Client: What surface does this minibinder cover on its target, ribosome-binding factor A from Bacteroidota?

The target sequence is: MESKRQQKHAKLLQKELGEIFQKEARHLVGKAMVTITRVMVSPDLGVAKVYLSFLLTDPQQTYELINDHKKEIRLYLSKRIGKSVRIIPELAFFPDDSASYAQHMDKVIGNLNIPPAPEEEEEDEDEDDN

The 81-residue starting binder is: SEMEERAEGFAEALIEQVRREKARYGLTNAQARALFRYIAPFVEDYFRSMLSLEEDLSEREKRRLMRELRRLLREAEREFQ

Consultant: Its first two helices cover the target's polar Q22, K23 and R26, a largely hydrophobic patch around M33 and L56, and the helix bearing H104 and M105. Every structure and binding outcome here comes from computation rather than experiment. Each mutant is compared with the template, meaning the best design so far.

Client: Binder L14 rests against target L56. Does L to F at position 14 weaken the predicted interaction?

Consultant: Yes, it weakens in the model. The ring still meets L56, and binder F10 joins it, so contact loss is no explanation. Leucine may simply fit better.

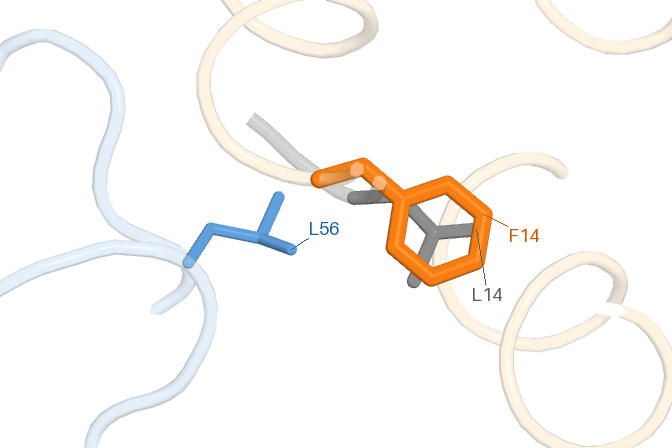
L to F at position 14 beside target L56, with the old side chain gray, the new one orange and target residues blue. Here and below, any dashes link polar atoms that lie close in one sampled model; the text counts only contacts that most of the models share.

Client: Binder Y46 lies against target Q22 and M33 and hydrogen bonds to the V34 backbone. Could Y to Q at position 46 cost some predicted grip?

Consultant: Yes, the computed grip loosens sharply, and no reliable bound arrangement emerges. Glutamine probably lacks the reach and broad surface needed here.

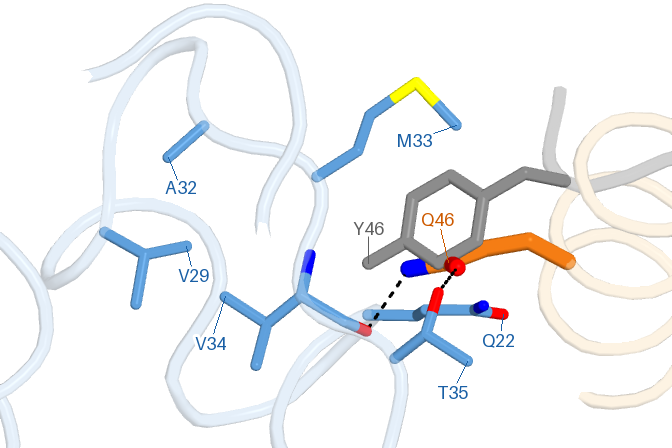
Y to Q at position 46, near target Q22, M33 and V34.

Client: Binder L53 touches target E19, Q22 and K23, and its backbone hydrogen bonds to K23. L to F at position 53: good idea or bad?

Consultant: Bad idea; predicted binding drops steeply. Phenylalanine keeps E19 and Q22 but loses its links to K23, suggesting that the ring cannot settle where leucine does.

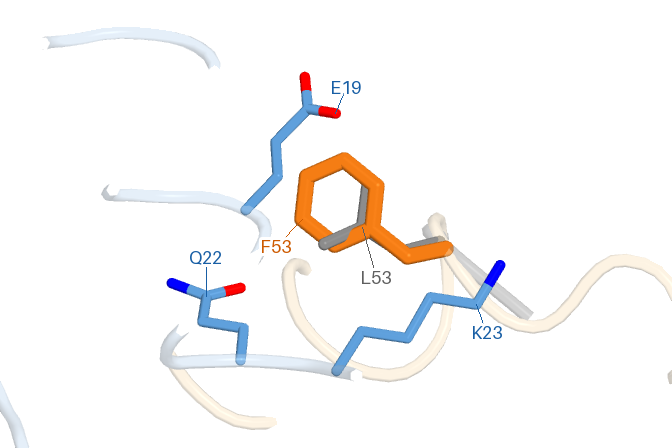
L to F at position 53 near target E19, Q22 and K23, with the old binder overlaid on the new pose.

Client: Binder R6 and M50 both touch target R26, and R6 hydrogen bonds to the target's G30 backbone. Do R to L at position 6 and M to E at position 50 weaken the modelled interaction?

Consultant: Yes, it is predicted to weaken. Binder L6 only grazes R26. Binder E50 meets target Q22 and forms a salt bridge with R26, but the bridges from binder E54 to R26 and binder E12 to target K31 vanish. The new charge may merely displace an existing partner.

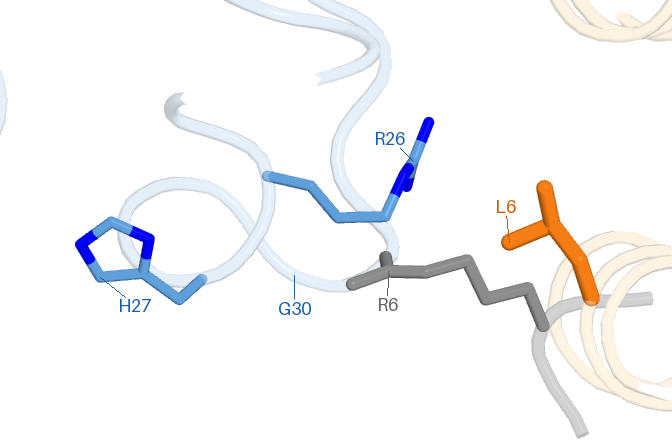
R to L at position 6, near target R26, H27 and G30.

Client: Binder F42 grazes target M33, while V43 sits against it. Could F to M at position 42 with V to M at position 43 cost predicted grip?

Consultant: No, the computed grip stays about as before, and the template is unchanged. Binder M43 keeps the M33 contact and M42 remains peripheral, so the hydrophobic packing is probably comparable.

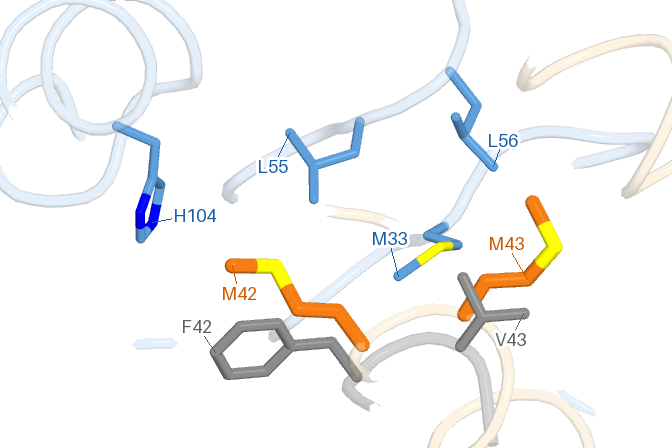
F to M at position 42 and V to M at position 43, near target M33, L55 and L56.

Client: Binder Y38 touches target H104 and V108, hydrogen bonding to H104, and binder M50 touches target R26. Y to M at position 38 with M to H at position 50: good idea or bad?

Consultant: Bad idea; expected binding falls a long way. Binder M38 keeps only V108. Binder H50 engages target Q22, which loses its hydrogen bond to binder S49. Either disruption could be responsible.

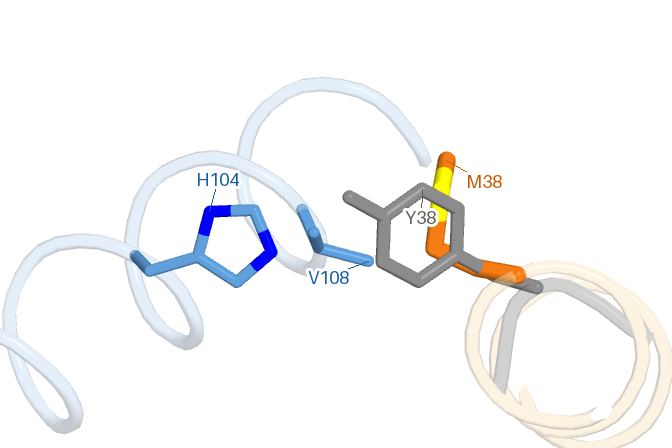
Y to M at position 38, near target H104 and V108.

Client: Does Y to L at position 46, replacing the tyrosine that meets target Q22, M33 and V34, weaken the predicted interaction?

Consultant: Yes, severely in the model, which cannot place the binder with confidence. Hydrophobicity alone seems insufficient: leucine has neither the flat ring nor the hydroxyl.

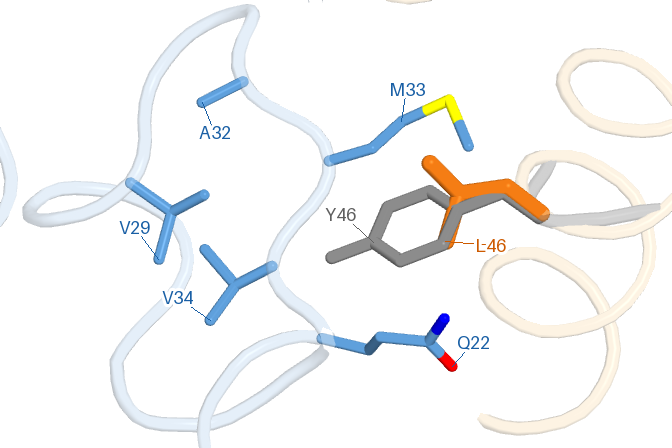
Y to L at position 46, overlaid on the earlier pose near target Q22, M33 and V34.

Client: Binder G9 and L27 just brush target K31 and I109, respectively. Could G to Y at position 9 with L to E at position 27 cost modelled grip?

Consultant: Yes, the predicted grip loosens greatly. Binder Y9 meets target G30 and K31, bonding to the latter's backbone, while binder E27 finds no lasting partner. The binder shifts: its F10 and E12 lose K31, and its Y25 loses I109. The new contacts apparently fail to repay those losses.

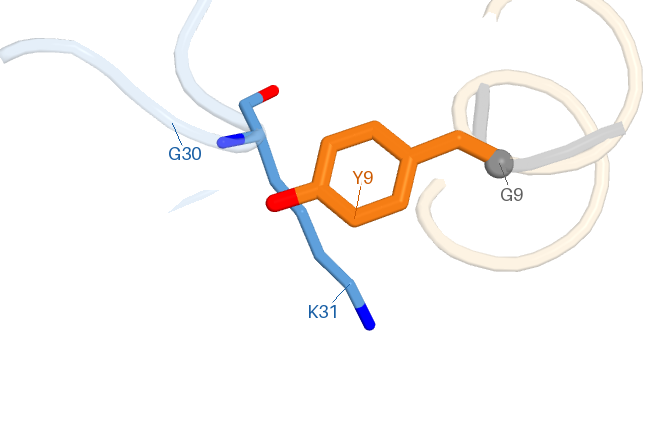
G to Y at position 9 near target G30 and K31, with the old binder overlaid on the new pose.

Client: Binder Y38 hydrogen bonds to target H104, and binder Y46 to the target's V34 backbone. Y to F at position 38 with Y to M at position 46: good idea or bad?

Consultant: Bad idea; computed binding plunges, leaving no trustworthy pose. Both hydroxyls are gone, though the earlier mutants suggest that losing Y46 could be enough.

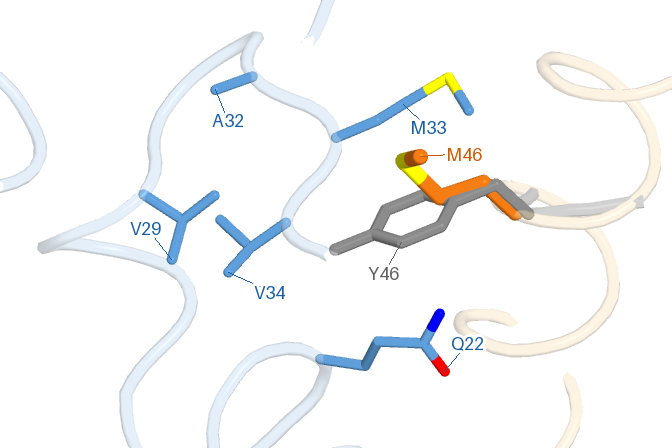
Y to M at position 46, overlaid on the earlier pose near target Q22, M33 and V34.

Client: Binder A30 skims target I114, and binder S49 hydrogen bonds to target Q22. Do A to I at position 30 and S to H at position 49 weaken the computed interaction?

Consultant: Yes, it is expected to weaken. Binder I30 reaches target D126, and binder H49 both bonds to Q22 and leans on it. These contacts don't explain the decline.

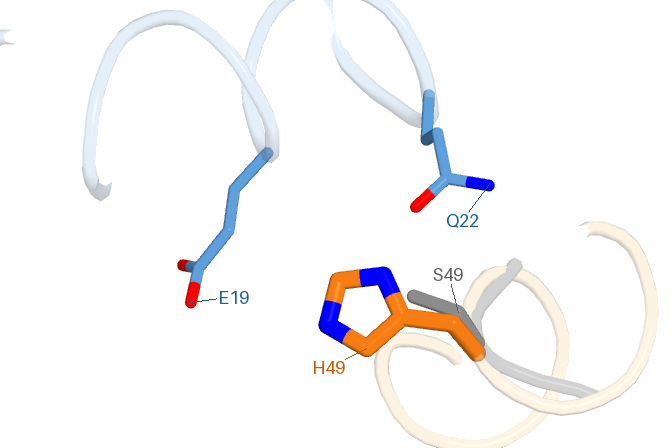
S to H at position 49, near target E19 and Q22.

Client: Binder A34 hardly reaches target L112. Could A to E at position 34 cost some predicted grip?

Consultant: No, the modelled grip tightens, and this mutant becomes the template. Glutamate now lies against L112, probably using the carbon stretch of its longer side chain while the charged tip stays in water.

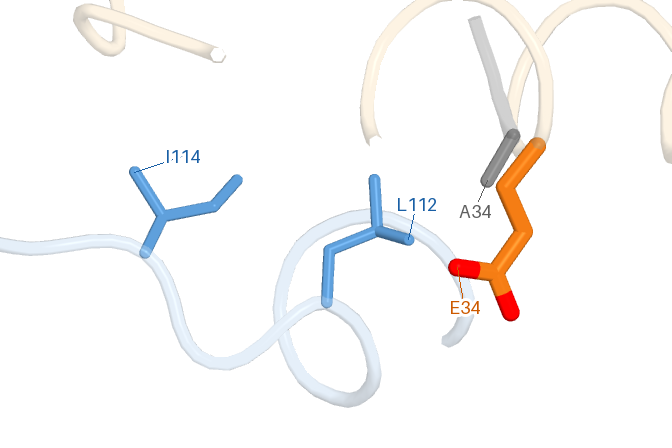
A to E at position 34, near target L112 and I114.

Client: Binder R6 sits against target R26, another positive charge, while binder P41 has no stable target contact. R to Y at position 6 with P to R at position 41: good idea or bad?

Consultant: Good idea; predicted affinity rises, and both mutations enter the template. Binder Y6 lies against target R26 and K31, while binder R41 finds no steady partner. Binder L35 and I39 gain target M105 and L55, respectively, though binder E12 and A13 lose K31. Tyrosine may relieve repulsion while keeping packing that the earlier leucine loses, and removing proline may steady the helix. Neither mutation is tested alone.

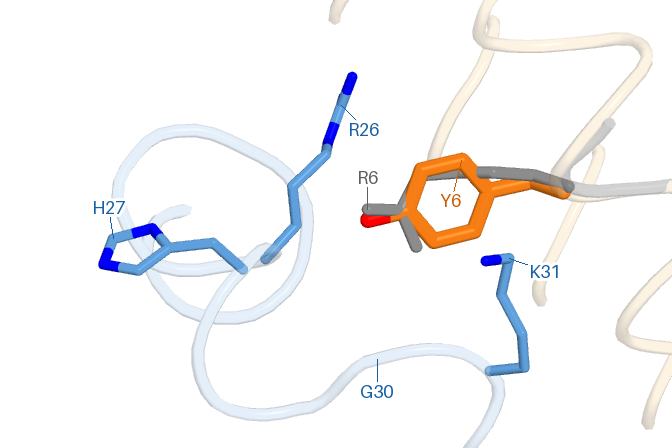
R to Y at position 6 near target R26 and K31, with the old binder overlaid on the new pose.

Client: Binder F42 and E55 only brush target M33 and K23, respectively. Do F to S at position 42 and E to R at position 55 weaken the modelled interaction?

Consultant: No, it is essentially unaffected in the prediction, so the template stays. Binder S42 still skims M33, and binder R55 has no lasting contact. Both positions seem marginal in this pose.

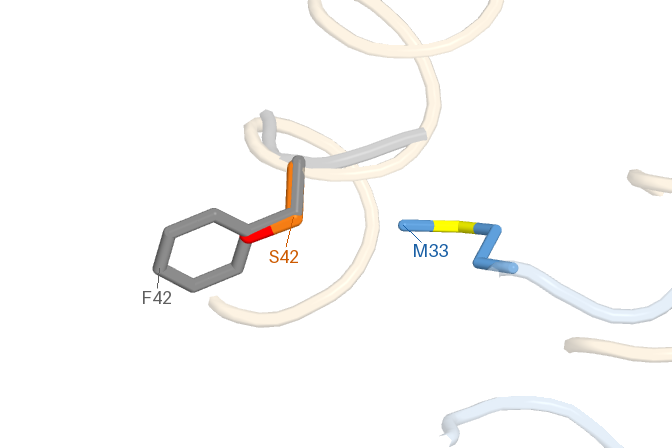
F to S at position 42, near target M33.

Client: Binder E21 hydrogen bonds to target Y101 and touches M105, while binder Y46 still meets target Q22, M33 and V34. Could E to R at position 21 with Y to W at position 46 cost predicted grip?

Consultant: Yes, the computed grip is far looser. Binder R21 lies against target M105 and I109, and binder W46 against the tyrosine's old neighbors, but both hydrogen bonds disappear. Added bulk seems a poor substitute, though the blame cannot be divided.

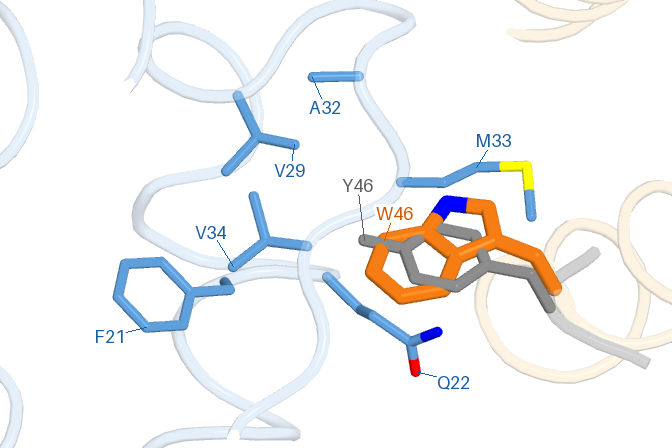
Y to W at position 46, near target Q22, M33 and V34.

Client: Binder V43 rests on target M33. V to F at position 43: good idea or bad?

Consultant: Bad idea; modelled binding drops heavily. The ring reaches target M33 and L56, but binder L14 loses L56, binder I39 loses target L55, and binder Y46 loses its bond to target V34. A rigid ring probably crowds a spot that accommodates flexible methionine.

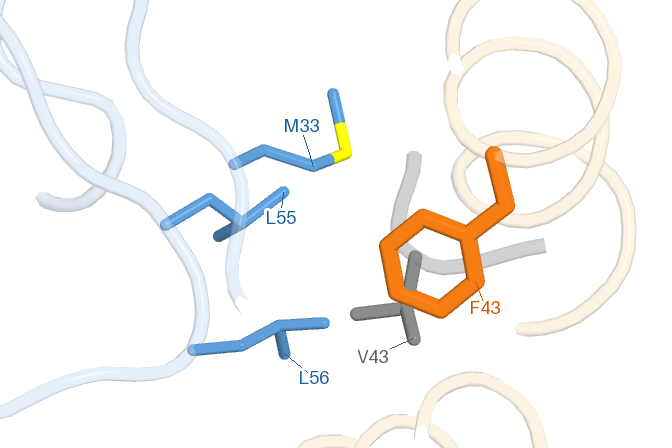
V to F at position 43, near target M33, L55 and L56.

Client: Binder I39 contacts target L55. Does I to L at position 39 weaken the predicted interaction?

Consultant: No, it is about the same in the model, and the template keeps isoleucine. Leucine only grazes L55, but binder F10 picks up target L56, which may compensate.

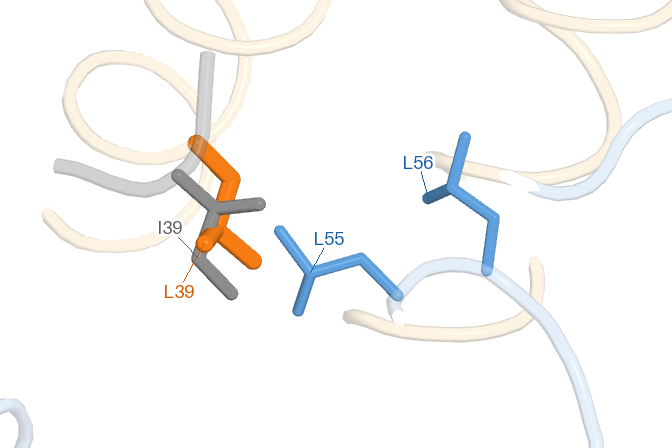
I to L at position 39, near target L55 and L56.

Client: Binder M50 now touches target Q22, and binder E54 forms a salt bridge with target R26. Could M to Q at position 50 with E to D at position 54 cost computed grip?

Consultant: Yes, the predicted grip slackens sharply. Binder Q50 touches Q22 and R26, but binder D54 has no steady partner, perhaps being too short for the bridge. Target K23 also loses packing with binder L53, although it gains a bridge to binder E55. Either mutation may contribute.

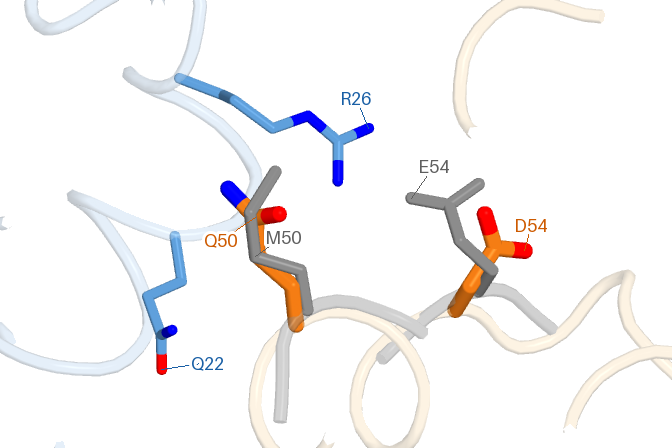
M to Q at position 50 and E to D at position 54, near target Q22 and R26.

Client: Binder F10 covers target K31 and A32. F to L at position 10: good idea or bad?

Consultant: Bad idea; expected binding drops. Leucine keeps K31 but loses A32, probably because it spans less of the loop. A new hydrogen bond from binder Y6 to the target's G30 backbone doesn't make up the difference.

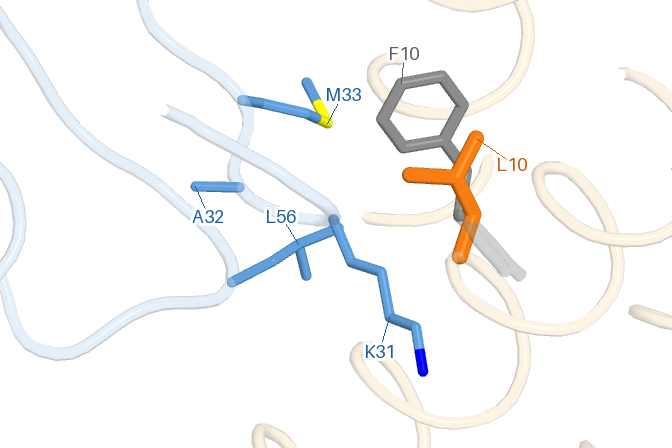
F to L at position 10, near target K31, A32 and L56.

Client: Binder A13 touches target L56, and binder E21 engages target Y101 and M105. Do A to G at position 13 and E to D at position 21 weaken the modelled interaction?

Consultant: No, the predicted interaction tightens, and both join the template. Binder G13 only skims L56, while binder D21 keeps the Y101 hydrogen bond and M105 contact. The binder repositions: its F10 gains L56, while its Y38 and I39 lose target V108 and L55. Smaller residues may let it seat better, but their separate effects are unknown.

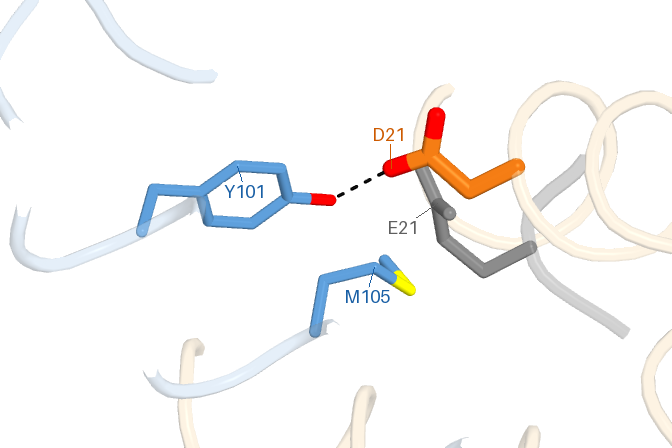
E to D at position 21, near target Y101 and M105.

Client: Which design comes out best overall?

Consultant: That mutant, which is predicted to bind far better than the starting design. It carries the new binder residues Y6, G13, D21, E34 and R41.

Its sequence is: SEMEEYAEGFAEGLIEQVRRDKARYGLTNAQARELFRYIARFVEDYFRSMLSLEEDLSEREKRRLMRELRRLLREAEREFQ

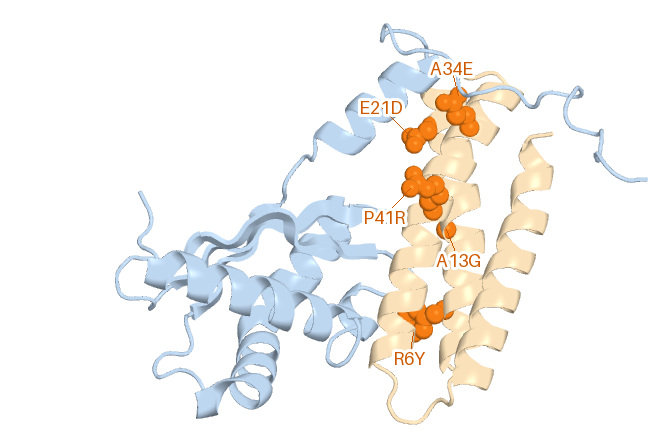
The final complex, with the target pale blue, the binder pale orange and side chains that differ from the start as orange spheres.

Client: So what does this target want from a binder?

Consultant: Above all, the predictions favor tyrosine at binder position 46, lying against target Q22 and M33 and hydrogen bonding to the V34 backbone. Single mutations also support leucine at 53 against target E19, Q22 and K23, phenylalanine at 10 across target K31 and A32, leucine at 14 on target L56, and compact valine at 43 on target M33. Glutamate is favored over alanine at 34.

Paired mutations give less certain support to tyrosine at 38 beside target H104, and to tyrosine at 6, methionine at 50 and glutamate at 54 around target R26. They also favor aspartate at 21, bonding to target Y101, together with glycine at 13. Positions 39 and 42 appear more forgiving.

The predictions argue against phenylalanine at 14, 43 or 53, against replacing the tyrosine at 46, and against adding contacts at the expense of established hydrogen bonds and salt bridges.